Substitutions in a nanobody modelled against a bis(5'-nucleosyl)-tetraphosphatase

The target is bis(5'-nucleosyl)-tetraphosphatase [asymmetrical] from Planctomycetia.

Target sequence: MAKHPIARSCGVLVLRDKLSQKKKTVAREFLLMRHKDRWDLPKGHVDLGETDHDCAMRELWEETGIERDDIAIDPTFRWETRYDVKWDGKPVEKTLVIFLGLLTREVKIKPTEHAGFEWFPWNPPHAVQKQTIDALLAAAEKHLAAQ

Starting nanobody, numbered sequentially rather than by an antibody scheme: QVQLVESGGGLVQAGGSLRLSCAASGNIRSLAEMGWYRQTPGSQRELVATIDLNYRGGAGNTNYVDSVKGRFTISGDNAKNTVYLQMSSLKPEDTAVYYCNLYKALLFTLRVADYWGQGTQVTVSS

Predicted complex (target, then binder):
């Protein structure tokens, strides 16, 4: 009998690009979700029997309405961070896994559990939020530049 | 990578109609725009019409050169990666080689790519 790993969450850093017909160029943005007085990613806990990727995609859909057909996931990007929490008085290491996605269609964001959302310009280096976000954006920048 | 196949050109009398088709093969799962350009000998290619492919169901934003507005209609079928140009009220000035174009983003880069068909001749006799 296997326990569900409640110490693992998966999410997606969502990018979108805007094409300029006349200039033949791209302007890039990234999605953050509003959670109280901070920014967050669409993410959630892994369900029993679920892969990290399937968790990230399910949570993306649940929290934003973005469907699998709306987004391409970069198979070579995986960002992890770990932090400790208390559960029933015991220390538990929580892992957050973030995949990188690029919208392939125009979508309307439909926040469910967040107060809202915003598209931020992709202009590295970023200083949006020290907790989680800035480190993730720096890792994604390095990854995308190496392409 | 991507190949474009045009069809539907030919000879037609002034005032007549033609429908051009352009099917894209290969993987275009990215932000993309398709369209038609035309060219006469000794001139640069001229934009005719474009449609973006970014919306479900193929109903994207369109753009037309002024000389064809009200006469030509571009439409798309995203399920088939195909765009159509319905040309009506054709004039001898519309005589040209019509080229299909696909302009798409390269995923996870800031670069774009252009793909062009081989062209199809449209000849409008007076």

None of these binders has been made or assayed, so every structure and binding effect is a computed prediction.

Round 1 introduces F108W and L110Y in the binder's CDR3. Phe108 lies in a largely nonpolar patch formed by target residues Ala72, Ile73, Asp74, Leu100, Gly101, Leu102 and Leu144, while Leu110 rests against target Arg28. Computed binding goes up, and this design becomes the baseline. Trp108 covers the same patch apart from Ile73, and Tyr110 stays against Arg28. The larger indole may bury more nonpolar surface, and an aromatic ring suits an arginine neighbour, but either substitution could account for the gain.

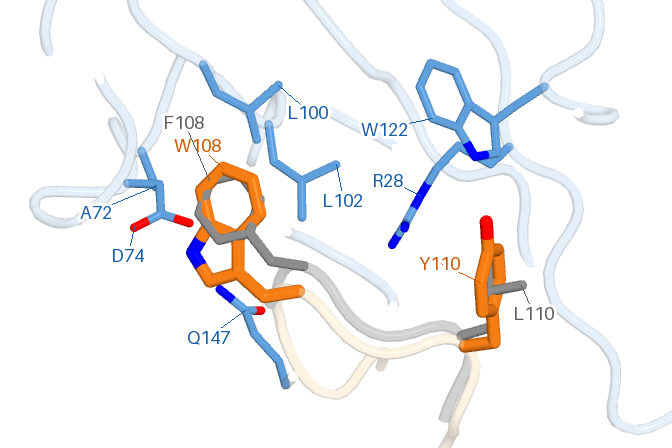
F108W and L110Y near target Arg28, Leu100 and Leu102, with old side chains in gray, new ones in orange and target residues in blue. In every panel, a dashed line is a polar contact in that particular model; some don't hold up in repeat predictions, and the text doesn't count them.

Round 2 makes L31I and E33I in CDR1. Leu31 contacts target Asp17, Thr104 and Arg105, and Glu33 only grazes target Gln21. The pair outperforms the baseline in silico and is carried forward. Ile31 now meets target Asp17, Lys18 and Leu19, and Ile33 also reaches Leu19. Exchanging a little-used carboxylate for a hydrocarbon beside this leucine plausibly helps, although the two effects cannot be separated.

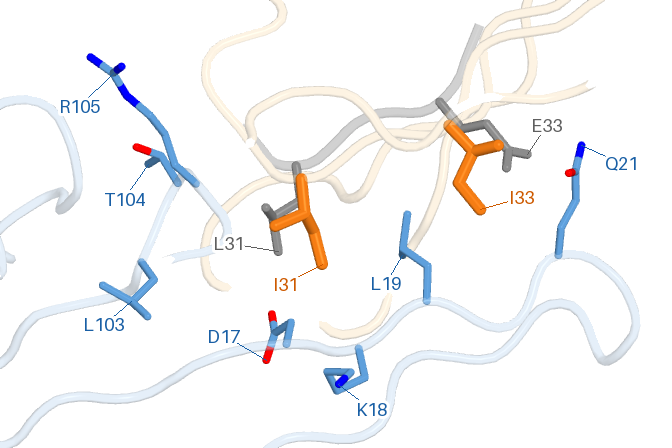
L31I and E33I with target Asp17, Lys18, Leu19 and Gln21.

Round 3 combines Y55F in CDR2 with L107S in CDR3. Tyr55 leans on target Glu106, and Leu107 on target Leu102 and Thr104. Computed binding falls sharply, so the baseline stands. Phe55 has no lasting contact with the target, and Ser107 scarcely reaches Leu102. A small polar serine is probably a poor cover for this nonpolar surface, though the loss at position 55 may contribute.

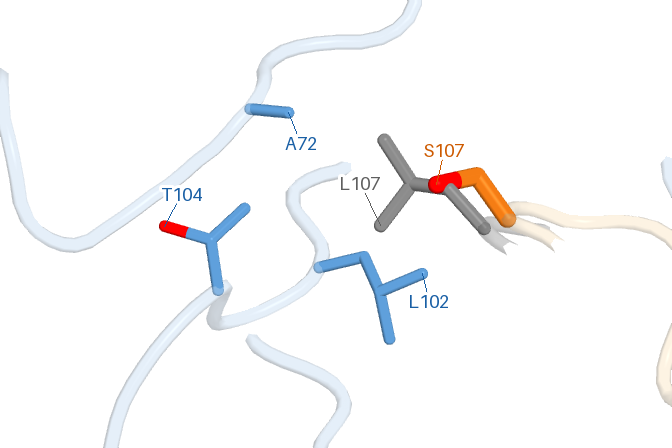
L107S with target Ala72, Leu102 and Thr104.

Round 4 tests Y103L and K104V in CDR3. Tyr103 touches target Gln21, whereas the binder's Lys104 has no consistent partner on the target. The change is computed to be favorable, and both substitutions join the baseline. The binder's Leu103 fits against target Leu19, Gln21 and Lys24, and its Val112 gains contact with Leu19 and Lys24. A smaller aliphatic residue may let the loop settle against Leu19 and the hydrocarbon stem of Lys24. Val104 stays off the target, so any effect it has is probably indirect.

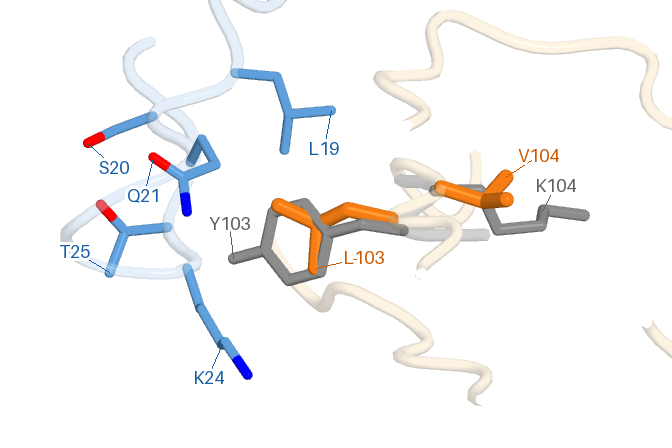
Y103L and K104V with target Leu19, Gln21 and Lys24.

Round 5 brings A105P and W108L into CDR3. Ala105 brushes target Leu19 and Val26, and Trp108 spans target Asp74, Leu100, Gly101, Leu102 and Leu144. This design underperforms in silico by a wide margin and is set aside. Pro105 contacts Leu19, but Leu108 keeps only Leu144. Being hydrophobic appears insufficient at position 108, where a broad ring covers more of the patch. Proline may also distort the loop.

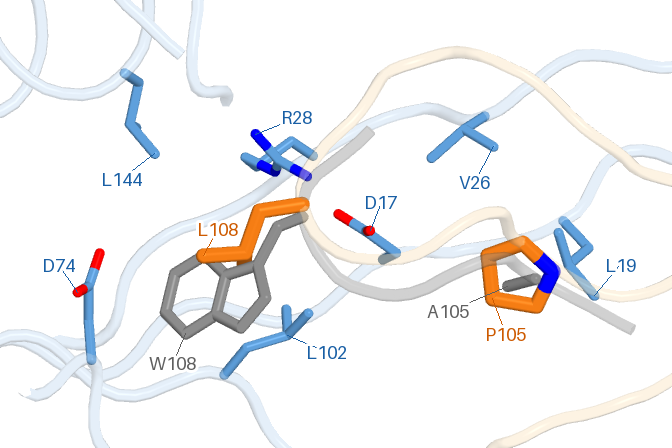
W108L and A105P with target Leu19, Val26, Leu102 and Leu144.

Round 6 makes Y55I and G57D in CDR2 and D114E in CDR3. Tyr55 lies against target Glu106, Gly57 has no regular contact, and Asp114 forms a salt bridge with target Lys24. Computed binding rises, and the triple variant is the new baseline. Ile55 retains Glu106, while Asp57 rests against target Lys108 and hydrogen-bonds to its backbone. Glu114 keeps the salt bridge and also lies along Lys24. The new anchor at Lys108 is a reasonable explanation, since an acid suits this lysine-bearing loop, but it is not tested alone.

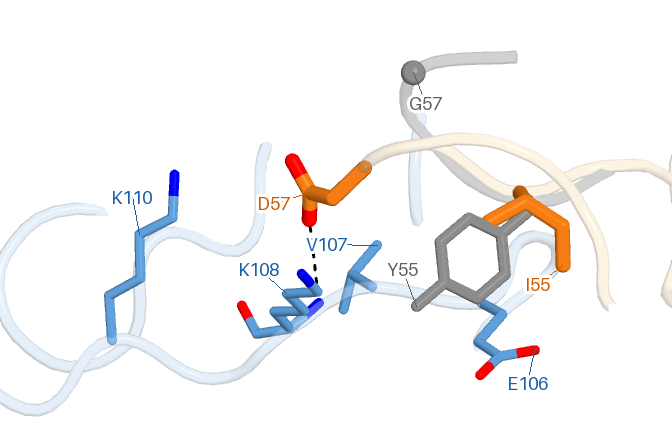
G57D and Y55I with target Glu106, Val107, Lys108 and Lys110, the old binder overlaid on the new pose.

Round 7 places two tryptophans in CDR3, T109W and V112W. Thr109 makes only glancing contact with target Arg28, and Val112 sits against target Leu19, Lys24 and Thr25. The result is computed to be unfavorable, and neither is kept. Trp109 finds no stable partner. Trp112 touches Lys24, Thr25 and Val26 of the target and hydrogen-bonds to the Lys24 backbone, but it leaves Leu19, and the binder's Leu103 loses Lys24. The added bulk may disturb a cluster that already fits.

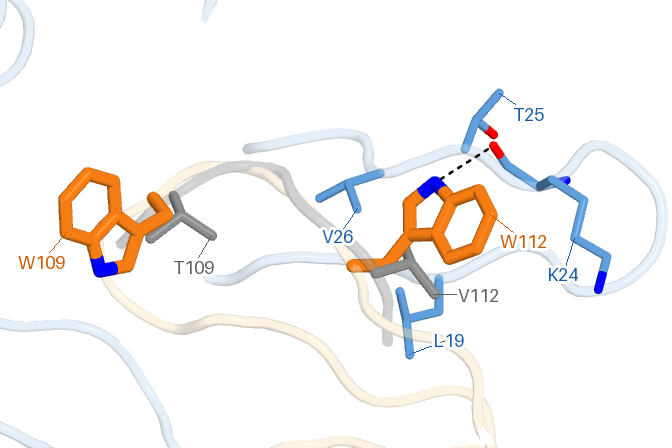
V112W and T109W with target Leu19, Lys24, Thr25 and Val26.

Round 8 pairs R29S in CDR1 with W108S in CDR3. Arg29 skims target Ile71 and Thr104, while Trp108 occupies the patch around target Leu100, Leu102 and Leu144. Computed binding drops steeply, leaving the baseline in place. Ser29 still skims Thr104, but Ser108 loses hold of the patch entirely, and the binder's Leu107 slips off Thr104. Given how little Arg29 touched, removal of the indole is the likelier cause, in agreement with round 5.

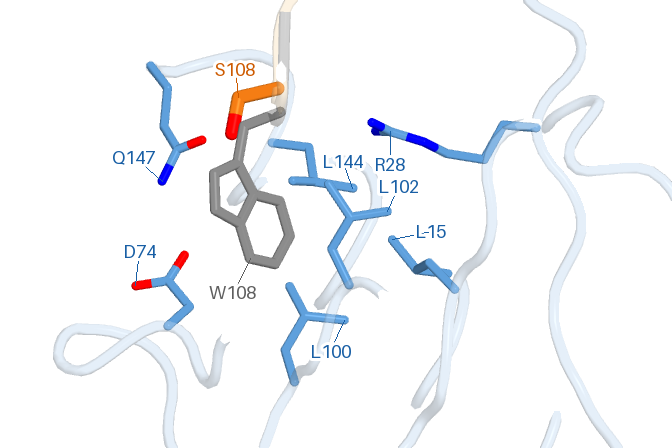
W108S with target Asp74, Leu100, Leu102 and Leu144.

Round 9 tries I31Y in CDR1 with Y110W and R111M in CDR3. In the current baseline, Ile31 contacts target Arg105, Tyr110 contacts target Val26 and Arg28, and Arg111 just reaches Val26. The variant underperforms in silico and is dropped. Tyr31 spreads across target Arg16, Asp17, Leu103, Arg105 and Glu106, Trp110 adds target Trp122, and Met111 is out of contact. These contacts do not explain the decline, and they show that a wider footprint need not improve the prediction.

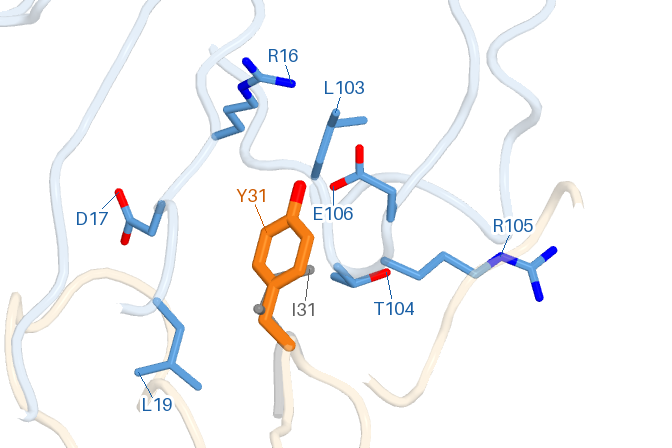
I31Y with target Arg16, Asp17, Leu103, Arg105 and Glu106.

Round 10 consists of I31T, L107W and E114D. The binder's Ile31 adjoins target Arg105, its Leu107 covers target Leu102 and Thr104, and its Glu114 pairs with target Lys24. The combination is computed to be strongly unfavorable and is not adopted. Thr31 touches target Leu19 and hydrogen-bonds to the backbone of target Asp17, and Asp114 preserves the salt bridge. Trp107 abandons both of the leucine's partners for target Ala72. With round 3, this suggests that position 107 needs a medium-sized nonpolar residue, though neither round isolates it.

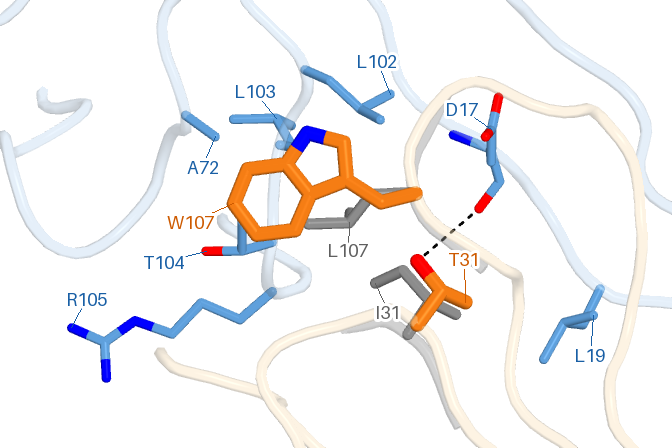
I31T and L107W with target Asp17, Leu19, Ala72, Leu102 and Thr104.

Round 11 makes I33R in CDR1 and D57Y in CDR2. Ile33 lies against target Leu19 and Gln21, and Asp57 holds the backbone of target Lys108. Computed binding goes down, so the baseline is retained. Arg33 keeps Leu19 and hydrogen-bonds to the backbone of target Ser20, but Gln21 loses its contacts with binder positions 33, 37 and 50. Tyr57 no longer engages the target. Either the disruption around Gln21 or the lost Lys108 anchor could be responsible.

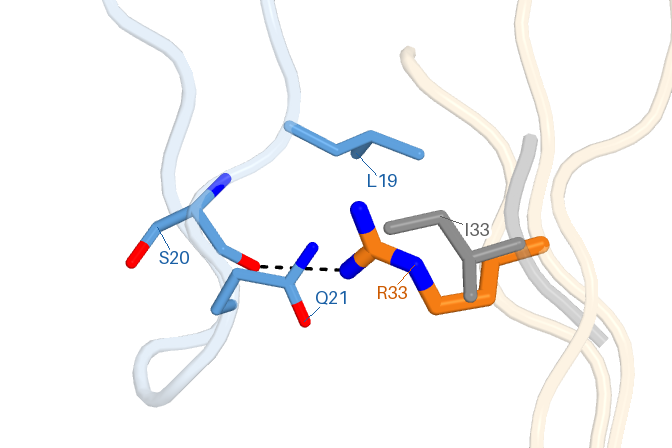
I33R with target Leu19, Ser20 and Gln21.

Round 12 examines L103M and Y110F in CDR3. The binder's Leu103 contacts target Gln21 and Lys24, and Tyr110 contacts target Val26 and Arg28. Computed binding is essentially unchanged, and the baseline stays. Met103 keeps both partners and adds target Leu19, while Phe110 keeps the tyrosine's contacts. Position 103 seems to accept either aliphatic chain, and the ring at 110 probably matters more than its hydroxyl.

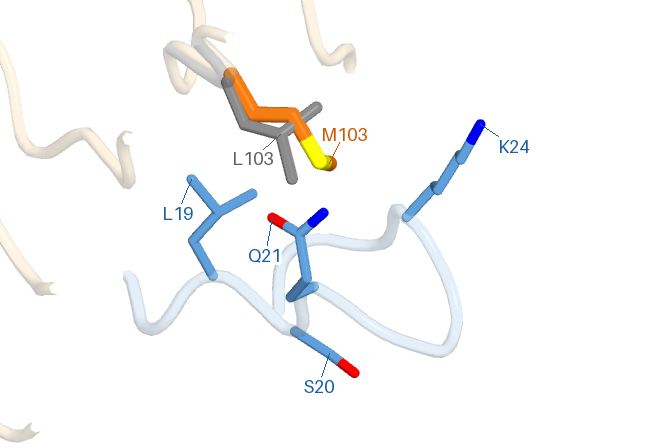
L103M with target Leu19, Gln21 and Lys24.

Round 13 introduces R29N and S30A in CDR1. Both original residues lightly touch target Thr104, and Arg29 also grazes target Ile71. The variant performs on a par with the baseline in silico and does not replace it. Asn29 hydrogen-bonds to Thr104, while Ala30 remains marginal. A hydrogen bond at the rim may merely replace one with water. The apparent dispensability of Arg29 also supports blaming W108S in round 8.

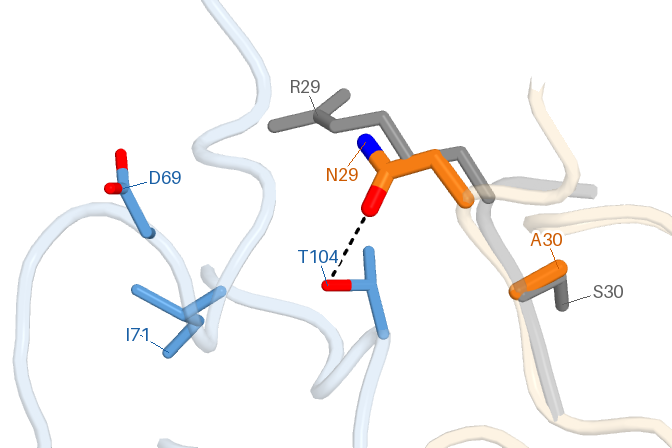
R29N and S30A with target Asp69, Ile71 and Thr104.

Round 14 joins I31N in CDR1 with T109L in CDR3. Ile31 rests on target Arg105, and Thr109 is at the edge of contact with target Arg28. The pair is computed to be unfavorable and is discarded. Asn31 trades Arg105 for a hydrogen bond to the backbone of target Asp17, and Leu109 makes no persistent contact. As with Thr31, the polar bond may not repay the lost aliphatic packing, though position 109 could share the blame.

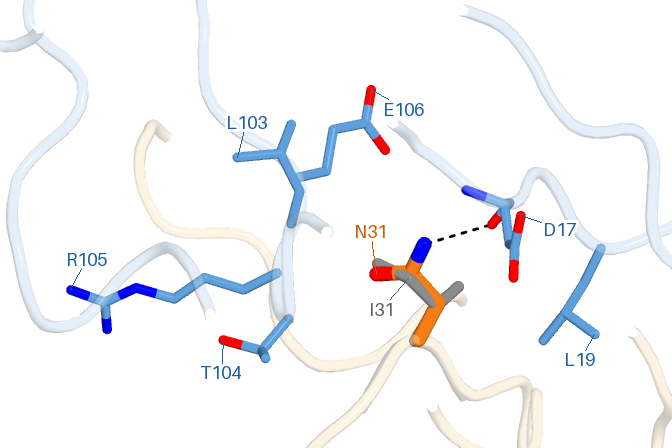
I31N with target Asp17, Leu19 and Arg105.

Round 15 returns to I31Y, now with R56V in CDR2. Ile31 touches target Arg105. Arg56 forms salt bridges with target Glu67 and Asp70, hydrogen-bonds to the backbone of target Gly65, and lies against target Arg105 and Val107. Computed binding goes down a great deal, and the baseline holds. Tyr31 spreads out much as before. Val56 keeps a main-chain hydrogen bond with target Glu106 but loses both salt bridges and the Gly65 bond, and neighbouring Asp57 releases target Lys108. Because the decline exceeds that of round 9, which also carried Tyr31, losing the arginine is probably the main cost.

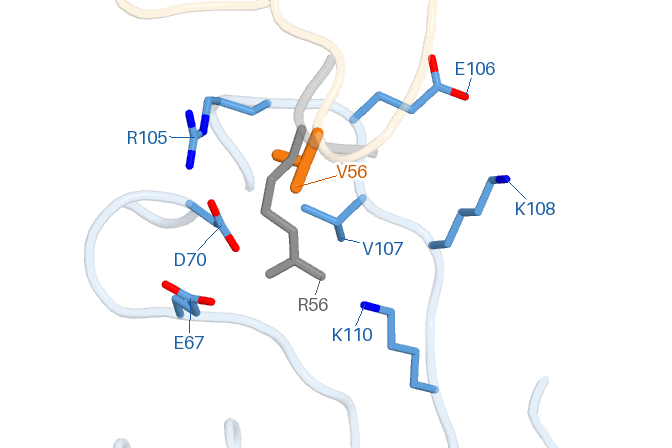
R56V with target Glu67, Asp70, Glu106 and Lys108.

Round 16 tests T50A in CDR2 and E114L in CDR3. Thr50 contacts target Gln21, and Glu114 both lies along target Lys24 and forms a salt bridge with it. The change is computed to be roughly neutral and is not carried forward. Ala50 hardly reaches Gln21, Leu114 stays against Lys24, and the binder's framework residue Tyr37 shifts its hydrogen bond from Gln21 to Lys24. The salt bridge seems replaceable, perhaps because packing and the relocated hydrogen bond compensate.

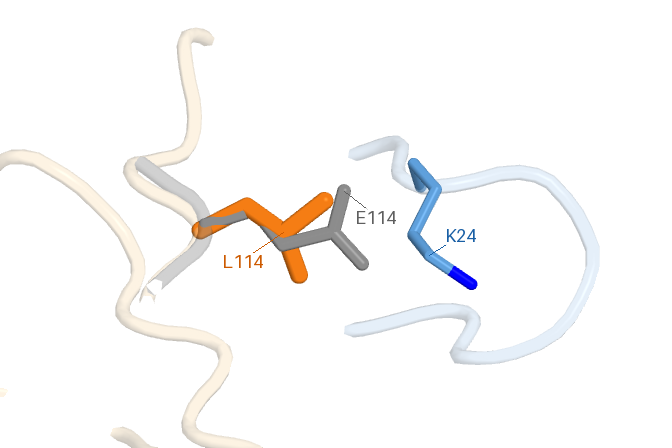
E114L with target Lys24.

Round 17 makes N54S in CDR2 and Y110W in CDR3. Asn54 lies against target Arg105 and shares a main-chain hydrogen bond with target Glu106, while Tyr110 contacts target Val26 and Arg28. The design underperforms the baseline in silico and is not kept. Ser54 preserves the hydrogen bond but loses Arg105, and the binder's Arg56 loses its backbone bonds to target Gly65 and Glu106. Trp110 exchanges Val26 for target Trp122. A loosened CDR2 could explain the result, although Trp110 also appeared in the unfavorable round 9.

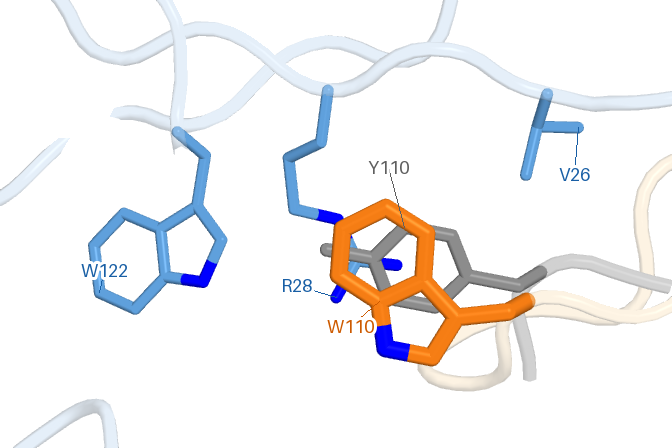
Y110W with target Val26, Arg28 and Trp122.

The best design overall is the baseline from round 6, carrying L31I, E33I, Y55I, G57D, Y103L, K104V, F108W, L110Y and D114E. It far outperforms the starting nanobody in silico, and its interface is predicted with confidence.

Final sequence: QVQLVESGGGLVQAGGSLRLSCAASGNIRSIAIMGWYRQTPGSQRELVATIDLNIRDGAGNTNYVDSVKGRFTISGDNAKNTVYLQMSSLKPEDTAVYYCNLLVALLWTYRVAEYWGQGTQVTVSS

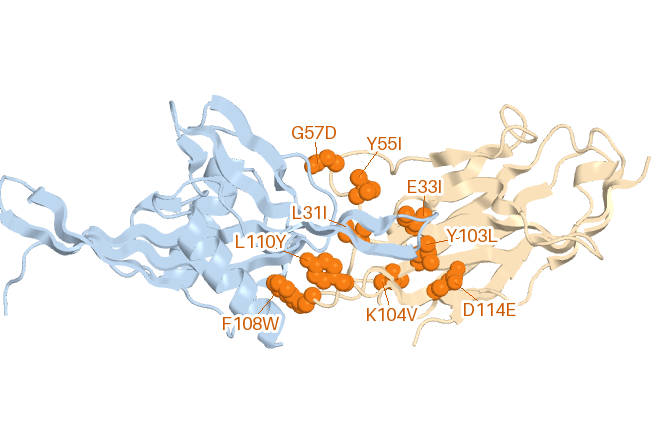
The whole final complex, with the target in pale blue, the binder in pale orange and side chains that differ from the start as orange spheres.

For this target, the predictions favor a broad aromatic at binder position 108, with tryptophan covering target Leu100, Gly101, Leu102 and Leu144, and a leucine at 107 against target Leu102 and Thr104. In CDR2 they favor Arg56 paired with target Glu67 and Asp70, flanked by Asn54, Ile55 and Asp57 along the target stretch from Arg105 to Lys108. Aliphatic side chains at binder positions 33, 103 and 112 suit the surface around target Leu19, Gln21 and Lys24. Isoleucine suits position 31, and tyrosine or phenylalanine suits 110, beside target Val26 and Arg28. Binder positions 29, 30, 50 and 114 appear more tolerant.

The predictions disfavor shrinking residue 108, placing serine or tryptophan at 107, and removing the arginine at 56. Designs with polar or aromatic residues at 31, or with extra bulk at 109, 110 or 112, also fare worse in silico, even when they gain contacts. Since every round changes several residues, these preferences are inferences, firmest where different rounds agree.